Shaping a Nanobody Against a RimJ/RimL N-Acetyltransferase

The starting design is a 126-residue nanobody that rests mainly on its CDR2 and CDR3 loops. Its target is a RimJ/RimL family N-acetyltransferase from the Terrabacteria group. All structures and binding effects here are computed, and none has been measured.

Target: MELTTERLLLRPWRESDAEALYQYAKDPAVGPIAGWKPHTSVENSREIIRYILSAEGTYAVCLKNDGKPIGCVGLSLGEASNLHLPDTEGEIGYWIGVPFWGQGLIPEAVREVMRHGFEDLKLDKIWCGYFDGNDKSRRVQEKCGFVYHHTNKDIHWKLMDDIRTEHVTCITRQEWERQK

Starting nanobody: QVQLQESGGGLVMTGGSLRLSCAVSGRTSGPYLLAWFRQAPGKEREFVSGMFLATGKIYSADSVKDRFTISRDKTKNTVYLQMNSLKPEDTAVYYCAASLALGLSLDFEDEDSYYWGQGTQVTVSS

Numbering is sequential along each chain. In CDR2, F52, T55 and K57 gather around the target's helical Y51. In CDR3, L104 lies against target W36, H39, I48, L53 and W95, while A101 reaches target W157 and L159. Salt bridges join nanobody D110 to target K37, and framework R72 and K74 to target E79. Each candidate changes the nanobody and is compared with the parent sequence, the best design so far.

1. Problem: What does K57W do in CDR2, where the lysine touches target Y51 and hydrogen-bonds to the backbone of target R50? Solution: The predicted effect is negative, so the parent sequence stays. Tryptophan packs against both residues but loses the hydrogen bond, and nanobody L104 loses its bond to target H39. The added surface probably cannot repay those losses.

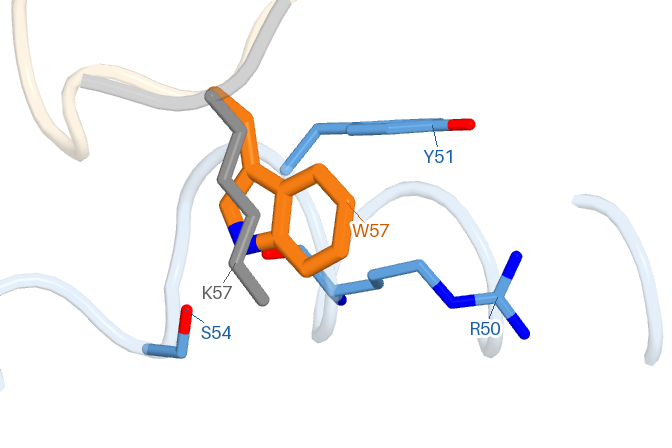
K57W beside target R50, Y51 and S54, with the old side chain gray, the new one orange and target residues blue. Only one of the repeated predictions is pictured each time, with dashes for its possible hydrogen bonds; the discussion ignores those that don't recur across predictions.

2. Problem: How do T55W and L102R fare together? T55 hydrogen-bonds to the target's Y51 backbone and touches Y51, I52 and A55, while L102 grazes target L159. Solution: This candidate is expected to be a much weaker binder and is dropped. W55 keeps the threonine's contacts, and R102 meets target N82 and forms salt bridges with E91 and E166. These contacts do not explain the decline, and neither change can be blamed alone.

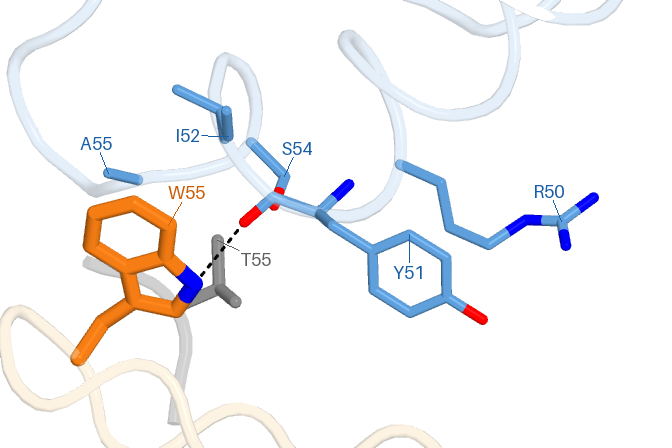
T55W among target Y51, I52 and A55.

3. Problem: What follows from L53E, at a CDR2 position with no lasting target contact? Solution: The predicted effect is neutral, and the change is not kept. Glutamate finds no steady partner either, which may be why it matters little, although nanobody K74 and L104 lose some contacts.

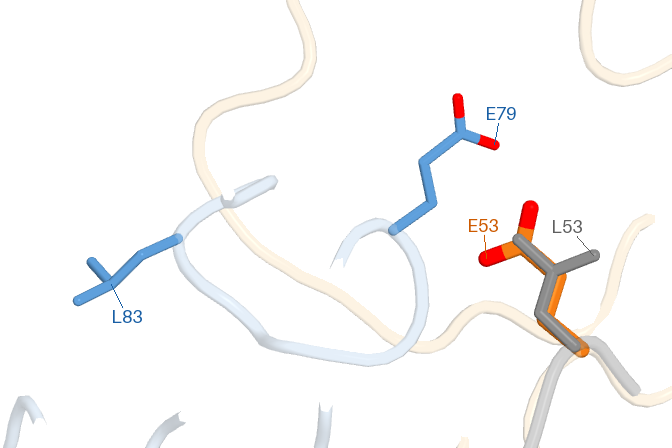
L53E with target E79 and L83.

4. Problem: Does G26A matter in CDR1, where the glycine only brushes target H84? Solution: Predicted binding is about the same, so the parent sequence stands. Alanine touches target L83, and nanobody S29 gains a hydrogen bond to target E91. The added methyl group seems tolerated but of little use.

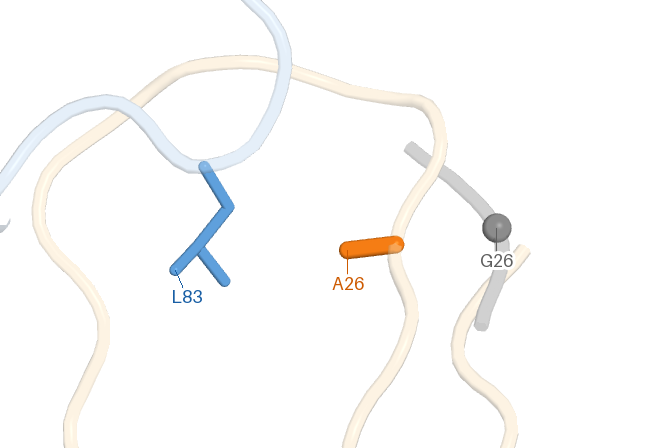
G26A next to target L83.

5. Problem: What happens with L102W and S105R in CDR3? L102 grazes target L159, and S105 lightly touches target W36, K37, I48, I52 and L159. Solution: The pair is expected to make a weaker binder and is discarded. W102 packs against target W36, L53 and C72, while nanobody L104 loses its hold on target W36, H39 and L53. R105 touches target T40 but brings positive charge close to K37. Crowding, repulsion or both could be responsible.

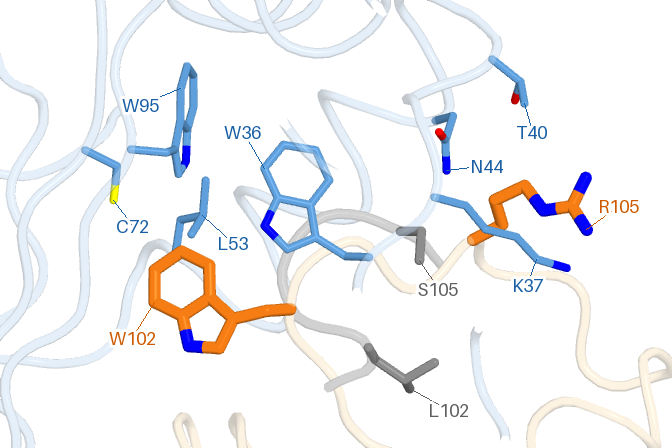
L102W and S105R with target W36, K37, T40, L53 and C72.

6. Problem: What is the effect of F52L, given that this CDR2 ring lies against target Y51 and I52? Solution: The predicted effect is strongly negative, and phenylalanine stays. Leucine retains Y51 but loses I52, and nanobody T55 stops packing on Y51. Although nanobody L106 picks up I52, the smaller side chain apparently cannot cover this helix as the flat ring does.

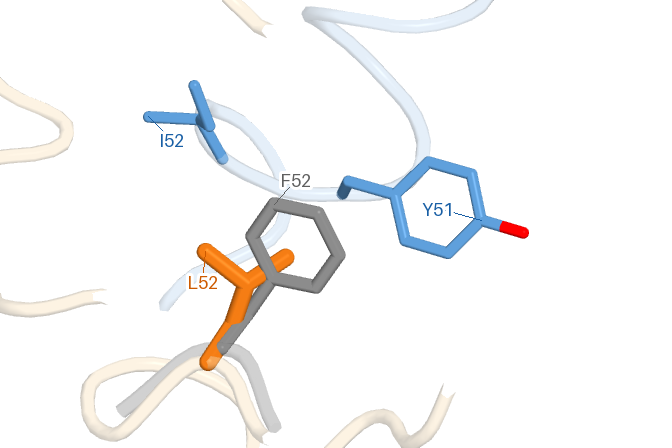
F52L beside target Y51 and I52.

7. Problem: How does P31W play out in CDR1, where the proline has no steady target contact? Solution: The candidate is expected to be a stronger binder and becomes the parent sequence. W31 packs against target I52 and G93, and the nanobody shifts. Its R27 gains salt bridges to target E91 and E166, while its R72 loses target E79 and its L104 loses target W36 and H39. The gain may come from burying the large ring, from the new pose, or both.

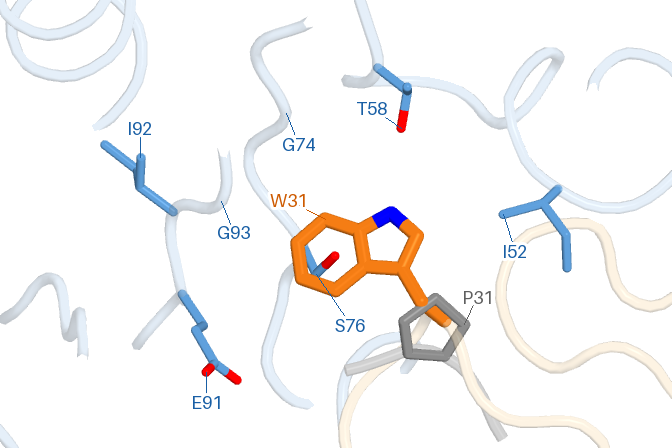
P31W with target I52, S76, E91 and G93.

8. Problem: What do T28L and L104G do together? In the parent sequence, T28 rests on target N82, and L104 now only skims target N44, I48 and L159. Solution: The predicted effect is positive, and both changes carry forward. The pose moves again, leaving L28 lightly touching target E79 and H84, while the G104 backbone hydrogen-bonds to target H39. Nanobody S29 bonds to target N82 and L102 packs on target W157, though the R27 salt bridges and the W31 contact with G93 disappear. Glycine may let CDR3 settle closer, but this candidate cannot separate the two changes.

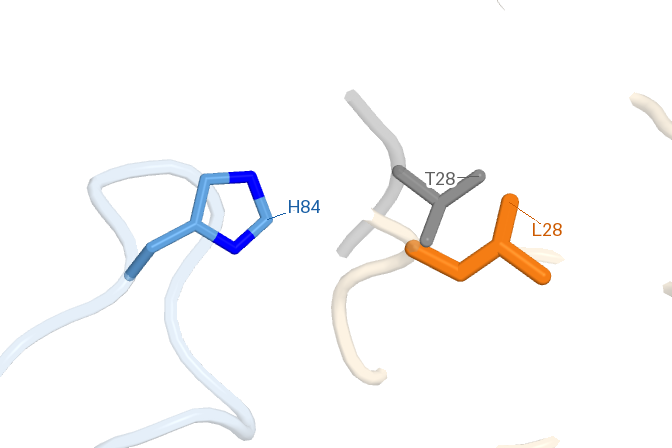
T28L near target H84, with the old binder laid onto the new pose.

9. Problem: What comes of F52Y, which adds a hydroxyl to the ring resting on target Y51 and I52? Solution: A weaker binder is expected, so F52 remains. Tyrosine, like leucine, keeps Y51 and loses I52, and nanobody L106 loses its backbone bond to target N44. The site appears sensitive to shape, and the polar tip may keep the ring from seating fully.

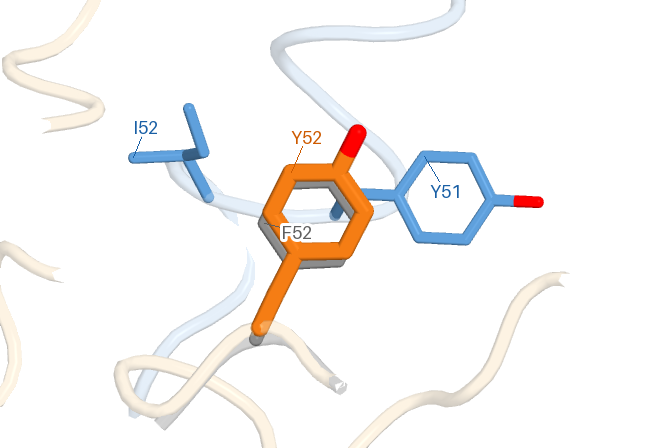
F52Y beside target Y51 and I52.

10. Problem: How does G104T fare, replacing the glycine whose backbone bonds to target H39? Solution: The predicted effect is negative, and the change is dropped. Threonine packs on target K37, but the H39 bond goes, along with nanobody F52's contact with target I52 and L106's bond to target N44. The branched side chain may force the loop into a poorer fit.

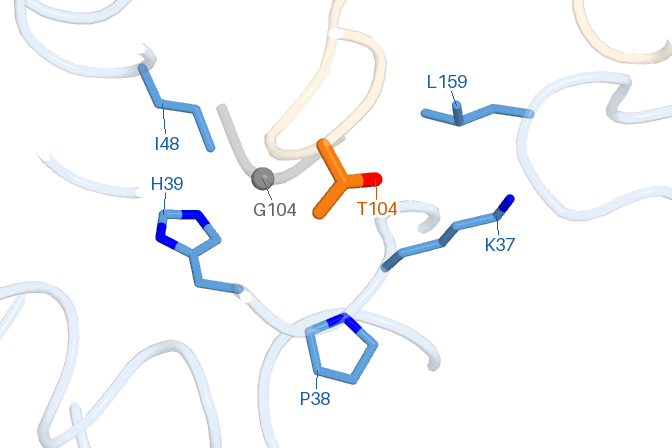
G104T near target K37, P38 and H39, with the old binder laid onto the new pose.

11. Problem: What about Y59M with G103P? Y59 in CDR2 packs on target Y51, and G103 brushes target H39, I48, I52 and L53. Solution: Predicted binding is essentially unchanged, and neither is kept. Methionine still meets Y51, and proline makes only light contacts, while nanobody L102 trades target W157 for W36. Similar contacts probably replace the old ones.

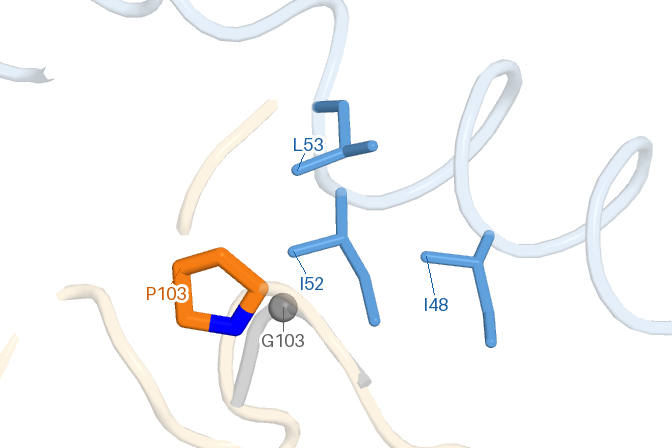
G103P near target I48, I52 and L53.

12. Problem: What results from W31S and S105P? In the parent sequence, W31 lightly touches target S76, A80 and N82, while S105 bonds to the target's K37 backbone and packs on L159. Solution: The predicted effect is neutral, leaving the parent sequence in place. S31 hydrogen-bonds to target N82, and P105 lies against target K37, P38 and H39 without the serine's bond. Gains and losses may cancel, and tryptophan seems dispensable in this pose, at least alongside P105.

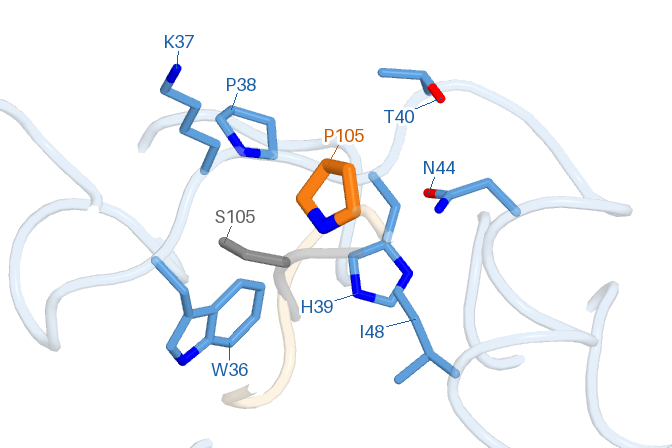
S105P beside target K37, P38 and H39.

13. Problem: How do L102F and G103I affect CDR3? L102 packs on target W157 and L159, while G103 has only glancing contacts around target I48 and I52. Solution: The candidate is expected to bind about as well as the parent sequence, which stays. F102 adds target W36, and I103 packs on target W36 and L53 and bonds to H39 through its backbone. The contacts do not reveal why this extra packing brings no gain.

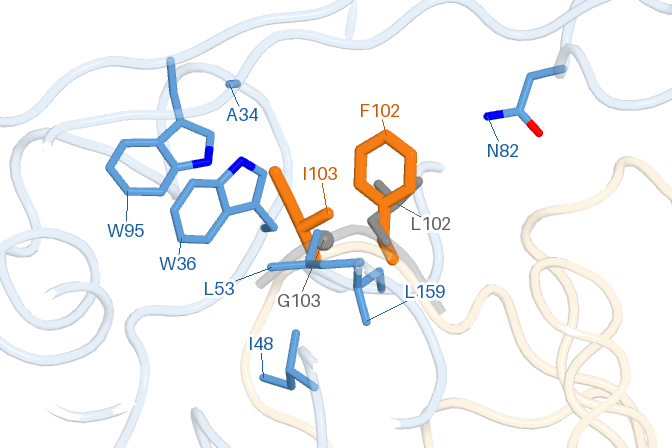
L102F and G103I with target W36, L53 and L159.

14. Problem: What does G104A do, adding just a methyl group to the residue that bonds to target H39? Solution: It is expected to give a weaker binder, so glycine stays. Alanine loses that bond and only grazes target N44. As with threonine, nanobody F52 and L106 lose contacts, and here L102 also leaves target W157. Together, these results suggest that this loop shape needs glycine's flexibility or lack of bulk.

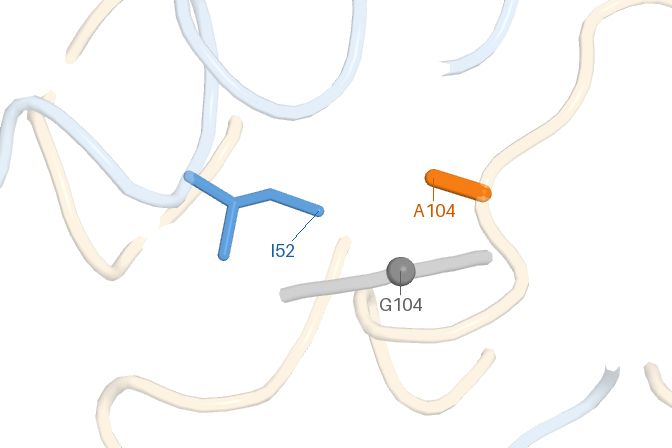
G104A with target I52, with the old binder laid onto the new pose.

15. Problem: What is the effect of G30S in CDR1, where the glycine shares a backbone hydrogen bond with target A80? Solution: The predicted effect is positive, and the change is adopted. Serine preserves that bond and adds packing against A80, while nanobody S105 gains a hydrogen bond to target N44. A small side chain plausibly steadies the loop without disturbing its backbone pairing.

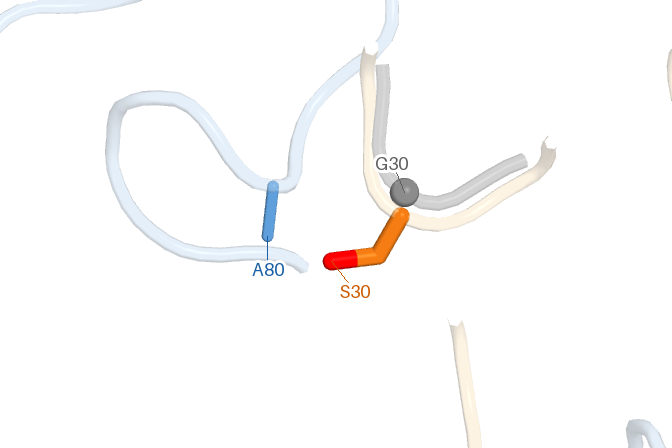
G30S beside target A80.

The best design overall carries T28L, G30S, P31W and L104G. It is expected to be a much stronger binder than the start, and its interface is predicted with confidence.

Final nanobody: QVQLQESGGGLVMTGGSLRLSCAVSGRLSSWYLLAWFRQAPGKEREFVSGMFLATGKIYSADSVKDRFTISRDKTKNTVYLQMNSLKPEDTAVYYCAASLALGGSLDFEDEDSYYWGQGTQVTVSS

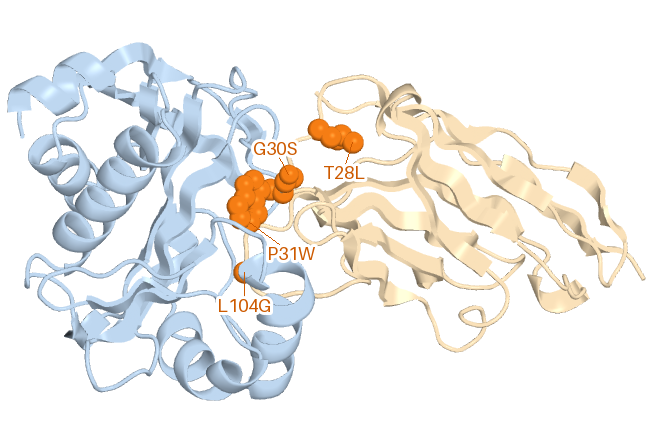
The final complex, with the target pale blue, the binder pale orange and side chains that differ from the start as orange spheres.

The predictions favor a binder that covers the target's helix at Y51 and I52 with a well-fitted nonpolar surface. Phenylalanine at nanobody position 52 does this better than leucine or tyrosine, supported by T55, K57 and L106. In CDR1, the favored arrangement has small polar S29 and S30 against target N82 and A80, and R27 paired with target E79. Nanobody W31 reaches target I52 and S76, though it may be replaceable.

In CDR3, the models favor glycine at 104, in a loop where G103, S105 and L106 make backbone bonds to target H39, K37 and N44. Leucines at 100 and 102 cover target W157, and D110 complements target K37. The predictions argue against alanine or threonine at 104 and tryptophan at 57. More tentatively, since they were tried only in pairs, they also discourage W55 with R102, and W102 with a positive residue at 105 near target K37.